Side-chain changes in a minibinder against a thioredoxin-like fold protein

This site posed a problem of mixed chemistry: tyrosine rings and aliphatic side chains lay among hydroxyl groups and charges of both signs, so a binder had to cover nonpolar surface without leaving polar groups unpaired. The target was a thioredoxin-like fold domain-containing protein from the Patescibacteria group, and the binder was an 85-residue miniprotein.

Target sequence: MDNKFDWKKYLIVFFITAGLFATAYYLSEYFGGRKVEELKSIQDKIAIDILSSETQFSLLSELSCKNISDSVFSGQLGELGNKLEWSQNNLGATEEVSYLRKYYSLLQIKDYLLTKKISSRCGTKASFILYFYTTAENCSECERESLVLTSLRTKYPELRVYSFDYSTELGAVEAMLKIYKIKDTELPALVIDDDVLTGFHGIEELEFMVKKSFKLQETKPLEENKKSAS

Starting binder: GEDKIYDDYEVKSTSGLAALLETRKISDDKYRVKVTIFPGGPGADISDNKIQEIQTIEISKSQLNKWIPVTAKSGDVIFIKTIVN

Backbone model:
């Protein structure tokens, strides 16, 4: 049959249909692949961060406990703290300051976790304060609390104070806030030995709690074990 | 033990300095005030604060709840008020 126009018409329809299916297939693969790859990338990053923290601890624990005298990231924290202070004072609430604060918060969390593990394993004396504040609004009590904490940190070199902005848009900080059930109406907030303190606390009360924390570490065994084992 | 620390106070500064006060009773008429001075206005983040200097002054009972000038090493003046109820 010499139906040249019919054959050509079917060919055109075939290619148009194939193009539509190819486009839909490509878009489906592209968007589906991006979402799966994004979720896998997030999961891989979390797994790498956990493994890196455990690897760093394992490497440090192969060194003698007498060789570990400072926090894991004390040099980096000092440099970032100074840069953040300068940036806040000279630049204010910019995107760069927000990025530095997120990175500083992450490094503080890693330092806290690793230093706490090392202190527990090595029996070194360390007391930890997690301090939560806000920059989203004026917080005069936060300003007063930061002076108290600065004075205590200077007086007690074994005291580790880590500070976190409540308004930080960072999953790790949000997780800590949820774990301790800290709300923006309860700032400043402090966590000492898993006890949550809300509102302003003066130097007399906090010094007492810091000294109490050090005394409890002196009387605790390094790792609690069942005594009924034989 | 040492005497109680009174940490209720007010600070005023036009120079941007901040201060923390720790007051101890020495006798019926004498109090010792430790004044920790910080550069710049107070920040909420501890990374923003550094201790500039520490001064110890003695005040009488009549100076409680009253504004007292304190001169920093920089020459700046801050006003402190120790509150004891």
């Amino acid at each position: 049959m010499d139906n040249k126009f019919d054959w050509k018409k079917y060919l055109i329809v075939f290619f148009i249909t194939a193009g539509l299916f190819a486009t839909a297939y490509y878009l489906s693969e592209y968007f589906g692949g991006r979402k799966v790859e994004e979720l896998k990338s997030i999961q891989d990053k979390i797994a790498i961060d956990i493994l890196s923290s455990e690897t760093q601890f394992s490497l440090l624990s192969e060194l003698s406990c007498k060789n570990i005298s400072d926090s894991v990231f004390s040099g980096q924290l000092g440099e970032l703290g100074n840069k953040l202070e300068w940036s806040q004072n000279n630049l204010g609430a910019t995107e760069e300051v927000s990025y530095l604060r997120k990175y500083y918060s992450l490094l503080q969390i890693k330092d806290y976790l690793l230093t706490k593990k090392i202190s527990s394993r090595c029996g070194t004396k360390a007391s930890f304060i997690l301090y939560f504040y806000t920059t989203a609004e004026n917080c005069s009590e936060c300003e007063r609390e930061s002076l108290v904490l600065t004075s205590l940190r200077t007086k007690y070199p074994e005291l580790r104070v880590y500070s976190f902005d409540y308004s930080t848009e960072l999953g790790a900080v949000e997780a800590m806030l949820k774990i301790y059930k800290i709300k923006d109406t309860e700032l400043p907030a402090l966590v000492i030995d898993d006890d949550v303190l809300t509102g302003f606390h003066g130097i007399e009360e906090l010094e007492f709690m810091v000294k109490k924390s050090f005394k409890l570490q002196e009387t605790k065994p390094l790792e609690e074990n069942k005594k009924s084992a034989s | 033990g040492e005497d109680k620390i009174y940490d209720d106070y007010e600070v005023k500064s036009t120079s941007g300095l901040a201060a923390l006060l720790e007051t101890r009773k020495i006798s019926d008429d004498k109090y010792r005030v430790k004044v920790t001075i910080f550069p710049g206005g107070p920040g909420a983040d501890i990374s923003d604060n550094k201790i500039q200097e520490i001064q110890t002054i003695e005040i009488s009972k009549s100076q409680l709840n009253k504004w007292i000038p304190v001169t920093a090493k920089s020459g700046d003046v801050i006003f402190i008020k120790t509150i004891v109820n």

Every structure and outcome here came from computational prediction, not from an assay.

In the starting model, the binder's loop at positions 42–51 ran across target Y131, Y133 and the helix bearing S146 and R153. Binder strand residues L20 and F38 rested on target V148, L147 and T150, while I5, D7 and E22 lay near target I203 and E204. Each candidate was made from and compared with the current lead, initially this design. All mutations were in the binder.

The first candidate, D45→N, changed a loop aspartate that formed a salt bridge with target R101, hydrogen-bonded to Y133 and S163, and lay against the Y133 ring. Predicted affinity was essentially unchanged, and the starting design remained the lead. The neutral amide gave up the salt bridge but kept the other interactions, suggesting that the charge was dispensable.

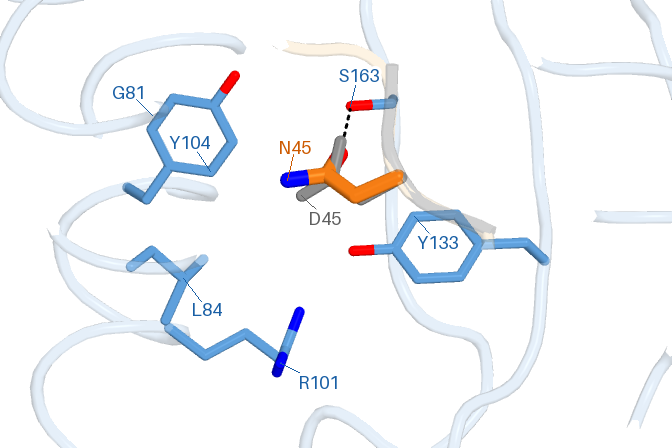
D45→N near target R101, Y133 and S163, with the old side chain in gray, the new one in orange and target residues in blue. Dashes in these pictures mark polar contacts in a single prediction; the text counts only contacts that most of the models share.

A44→P/D48→Q/N49→Q altered the same loop. A44 had contacted target Y133 and made a backbone hydrogen bond to Y131, D48 had only grazed L84, E85 and Q88, and N49 had hydrogen-bonded to S146. Predicted affinity rose, and this became the current lead. P44 kept the alanine's contacts and added C142, Q48 settled against G81 and E85, and Q49 hydrogen-bonded to T150 and, through a backbone bond, to R153. Proline may have stiffened the loop, and removing an acid near E85 may have eased repulsion, but the contributions could not be separated.

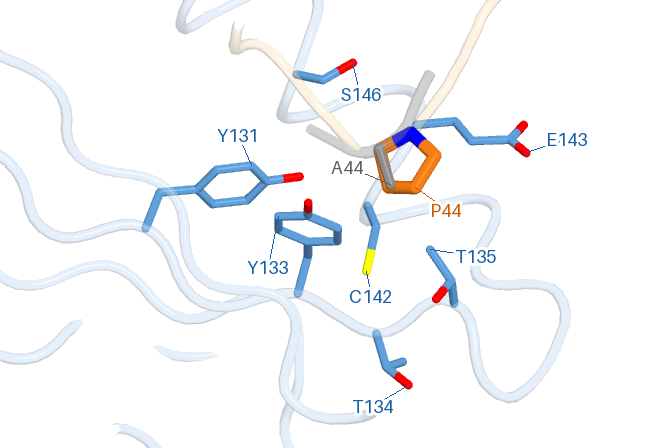
A44→P beside target Y131, Y133 and C142.

P44→S/I46→P replaced that proline along with an isoleucine that contacted target Y131, S146, R153, V161 and S163. The modelled interaction got weaker, and the pair was dropped. S44 still touched Y133 but lost C142 and the backbone bond to Y131. P46 retained Y131, S146 and a backbone bond to R153, while trading V161 and S163 for L149 and T150. A looser hold at position 44 was a plausible cause, although either mutation could have contributed.

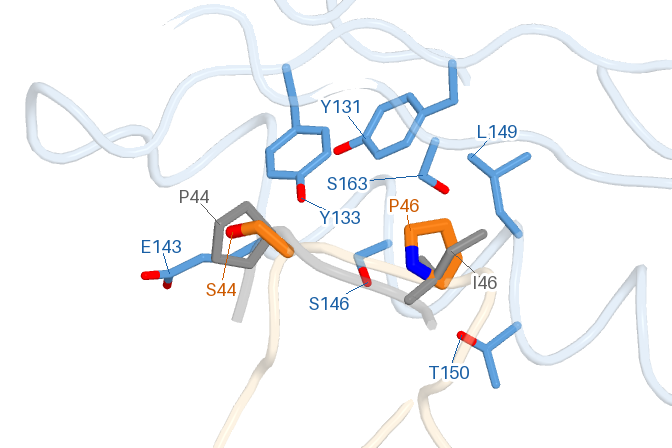
P44→S/I46→P among target Y131, Y133, S146 and L149.

In P44→Y/D45→I, larger side chains replaced the proline against target Y133 and C142 and the aspartate, which in this lead bonded to Y133. Predicted affinity held about level, so the lead stood. Y44 spread over Y131, Y133, T135 and C142, with a backbone bond to S163, while I45 faced G81, L84, E85 and Y104. The new packing apparently compensated for the lost bonds to Y131 and Y133.

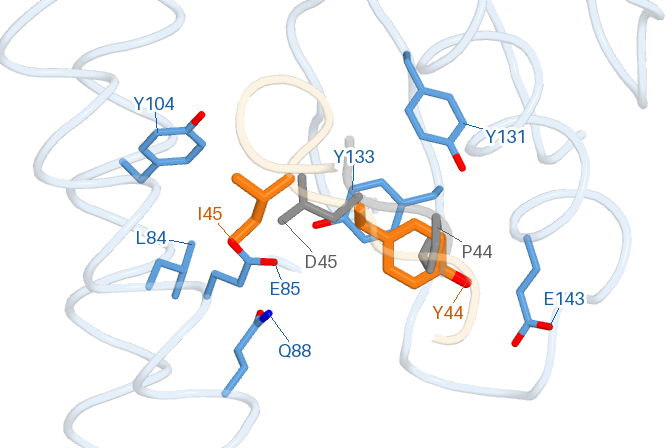
P44→Y/D45→I near target L84, Y104, Y131 and Y133, with the old binder laid onto the new pose.

D45→E lengthened the acid lying against target Y133 by one methylene. This was expected neither to help nor to hurt, and it was not kept. E45 maintained the Y133 contacts, reached R101 with a salt bridge and hydrogen-bonded to S163. As with asparagine, the R101 pairing seemed to matter little, perhaps because the cost of stripping water from the charges offset their attraction.

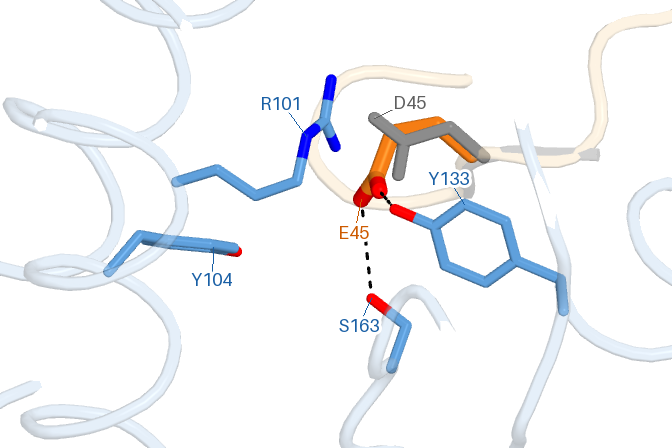
D45→E with target R101, Y133 and S163.

R24→K exchanged basic residues at a strand position that had no persistent contact with the target. The modelled interaction stayed much the same, and arginine was retained. Lysine found no stable partner either, consistent with a conservative change outside the interface.

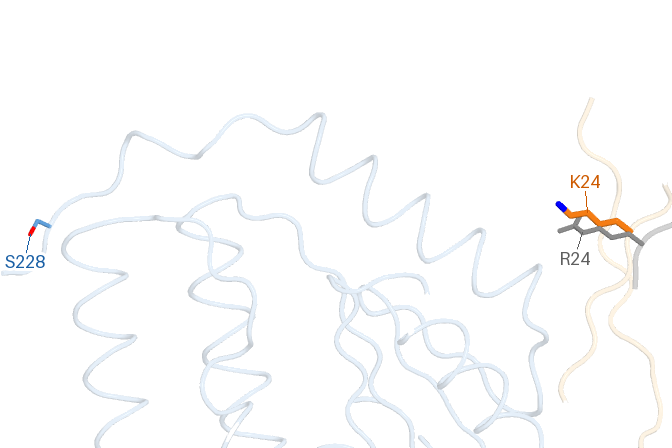
R24→K with target S228.

D7→L/R24→K/F38→L combined that exchange with two others. In the current lead, loop residue D7 made a backbone hydrogen bond to target R144, and F38 covered L147 and T150. Predicted affinity fell sharply, and the candidate was discarded. The complex could not be modelled reliably, so no new contacts could be assigned. Since R24→K alone had been neutral, suspicion fell on the loss of the polar aspartate, the aromatic ring, or both.

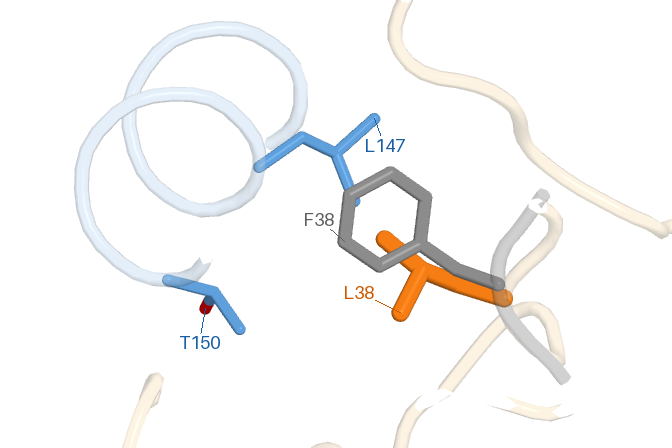
F38→L beside target L147 and T150.

E2→Q removed a charge near the binder's N-terminus, where the glutamate had made no lasting contact with the target. Predicted affinity barely moved, leaving the lead in place. The glutamine also stayed clear of the target, which probably explained the indifference.

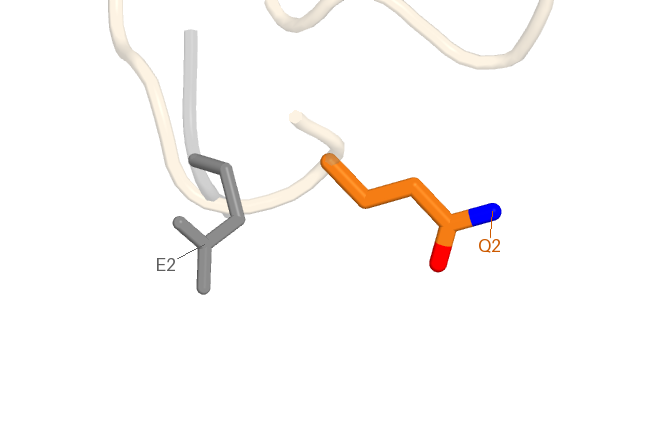
E2→Q, with the old binder laid onto the new pose and no target residue close enough to draw.

P42→K put a long, basic side chain in place of a loop proline that had rested against target E143. Predicted affinity increased, and the candidate took over as the current lead. K42 formed a salt bridge with E85, while P44 gained contact with T135 and Q49 lost its bond to T150. The gain belonged to this single mutation, and could have come from a positive charge near target glutamates or from the backbone freedom gained on removing proline.

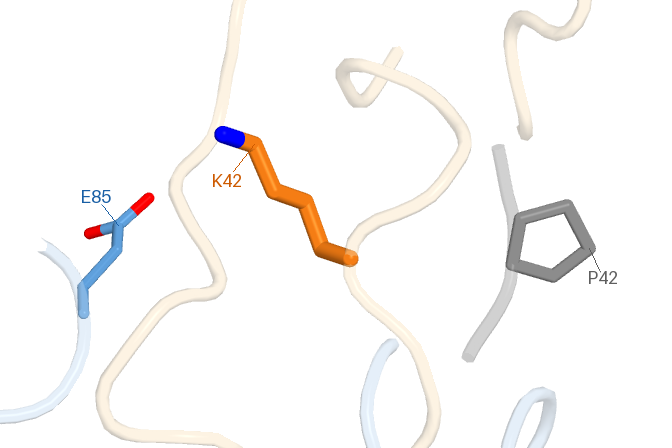
P42→K with target E85, the old binder laid onto the new pose.

K4→Y/E22→R/K42→L changed three charged residues. K4 had no regular target partner, E22 lay against target I203 and close to the like-charged E207, and K42 paired with E85. There was no appreciable change in predicted affinity, and none of the three was adopted. Y4 stayed unengaged and L42 only brushed E143. R22 formed salt bridges with E204 and E207 but approached the positive K155. Gains at 22 may have cancelled losses at 42, or neither may have mattered much.

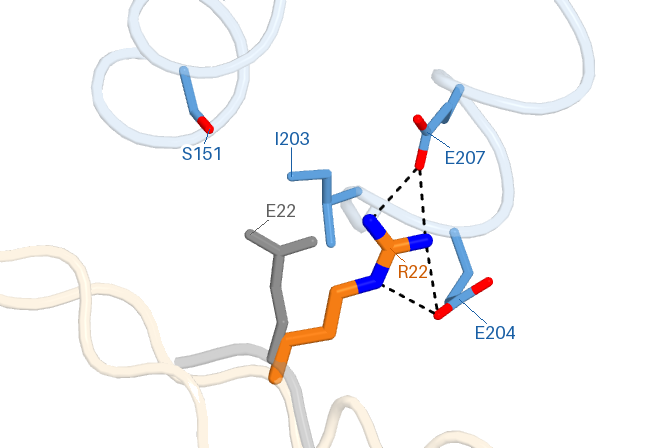
E22→R near target I203, E204 and E207.

G43→Q/P44→M/I51→Q replaced a glycine that skimmed target E143 and S146, the proline over Y133, T135, C142 and E143, and an isoleucine against T154. The combination was expected to hurt and was set aside. Q43 made a backbone bond to S146, and M44 kept the proline's contacts and added T134. However, Q51 left T154, and K42 lost its bridge to E85. Lost nonpolar packing at 51 or altered loop geometry may have outweighed the additions.

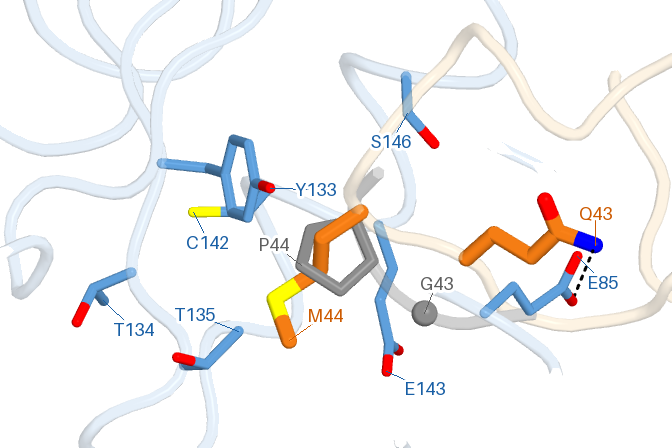
G43→Q/P44→M beside target Y133, T134, C142 and S146.

I46→P/S47→D revisited the isoleucine that lay between target Y131, S146, R153, V161 and S163, together with a serine touching Y104. The modelled interaction got stronger, making this the current lead. P46 fitted against Y131, S146, L149 and S163 and kept the backbone bond to R153. D47 hydrogen-bonded to Y104 and formed a salt bridge with R153, a natural pairing for a carboxylate. Because I46→P had earlier been part of a weaker candidate, its effect probably depended on its neighbors, or their effects outweighed it. K42 lost its bridge to E85, so the gain did not require that pairing.

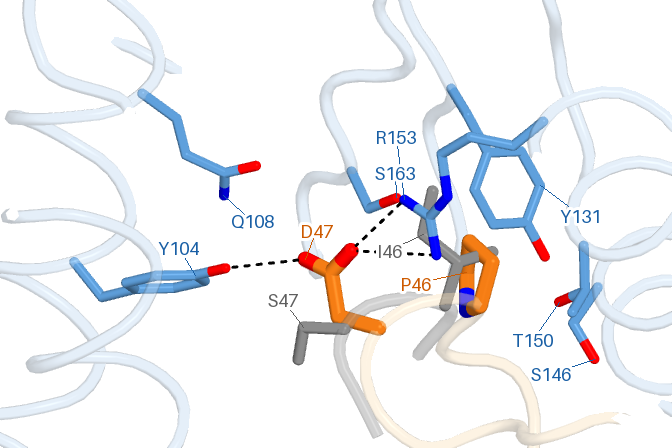
I46→P/S47→D among target Y104, Y131, S146 and R153.

L20→K/E22→I/P44→R altered the leucine on target V148, the glutamate beside I203, and the proline on Y133, T135 and C142. Predicted affinity decreased steeply, and the lead was unchanged. No trustworthy binding geometry emerged. Placing charges at two largely nonpolar contacts was a plausible cause, but no single mutation could be blamed.

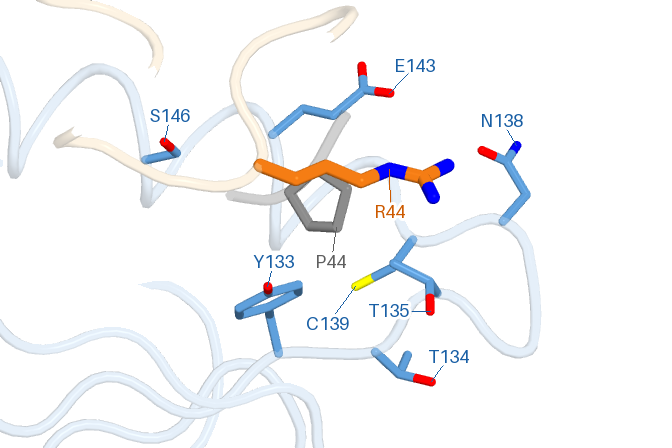
P44→R near target Y133, T135 and E143.

I5→V/F38→M/Q49→L involved an isoleucine against target E204, the phenylalanine on L147 and T150, and a glutamine that lay along those two residues and hydrogen-bonded to S146. Predicted affinity fell, and the mutations were not carried forward. All three replacements kept their packing partners, but leucine could not make the S146 bond. That loss, or a poorer fit of methionine or valine, may have been responsible.

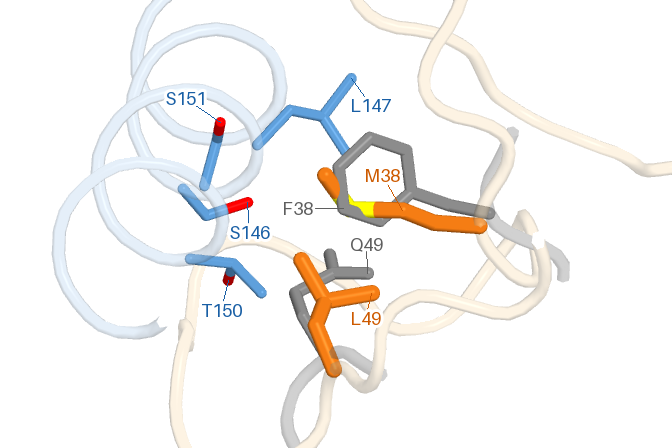
F38→M/Q49→L beside target S146, L147 and T150.

L20→T/E22→A/Q49→H shortened the side chains against target V148 and I203 and replaced the glutamine bonded to S146. The modelled interaction got much weaker, and the lead was retained. H49 preserved the glutamine's contacts, T20 touched L147 and V148, and A22 lay against E204 instead of I203. D7 lost its hydrogen bond to the I203 backbone, although R24 gained a salt bridge with E204. The smaller strand residues may have let this edge of the interface shift, but the contacts only partly explained so large a drop.

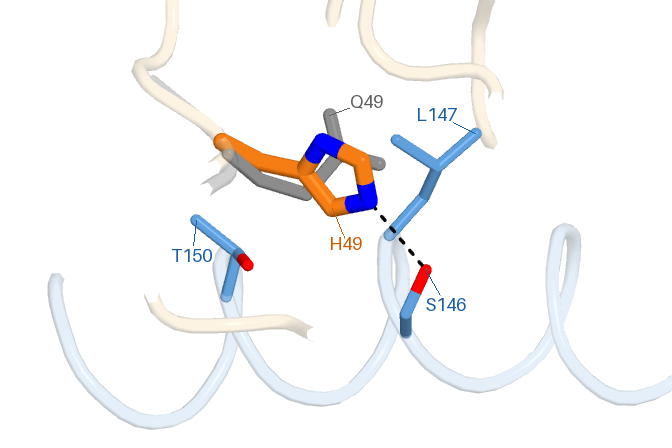
Q49→H beside target S146, L147 and T150.

The best design overall carried P42→K/A44→P/I46→P/S47→D/D48→Q/N49→Q. Its predicted affinity was far higher than that of the starting binder, and its interface was modelled with confidence.

Final binder: GEDKIYDDYEVKSTSGLAALLETRKISDDKYRVKVTIFPGGKGPDPDQQKIQEIQTIEISKSQLNKWIPVTAKSGDVIFIKTIVN

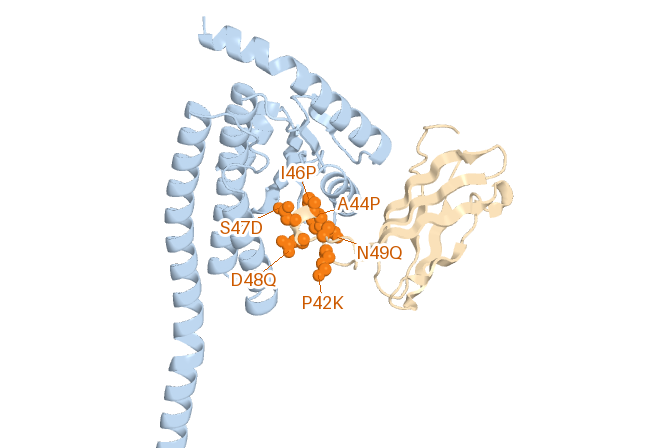
The final complex, with the target in pale blue, the binder in pale orange and the side chains that differ from the start as orange spheres.

The predictions favored a binder whose central loop combined compact nonpolar packing with well-placed polar groups. That meant proline at 44 against target Y133 and C142, proline at 46 against Y131 and L149, aspartate at 47 between Y104 and R153, and glutamines at 48 and 49 beside E85 and S146. These preferences came from combined mutations. Only lysine over proline at 42 was an isolated gain, and its salt bridge did not persist. Position 45 accepted aspartate, asparagine or glutamate against Y133, while the changes at 2 and 24 made little difference alone.

Around that loop, the predictions favored keeping hydrophobic L20, F38 and I51 on target V148, L147/T150 and T154, and polar D7 by the I203–E204 backbone. The changes to avoid, each seen only in combination, were a small polar or charged residue at 20, loss of the ring at 38, leucine at 7 or 49, glutamine at 43 or 51, and serine, methionine or arginine at 44.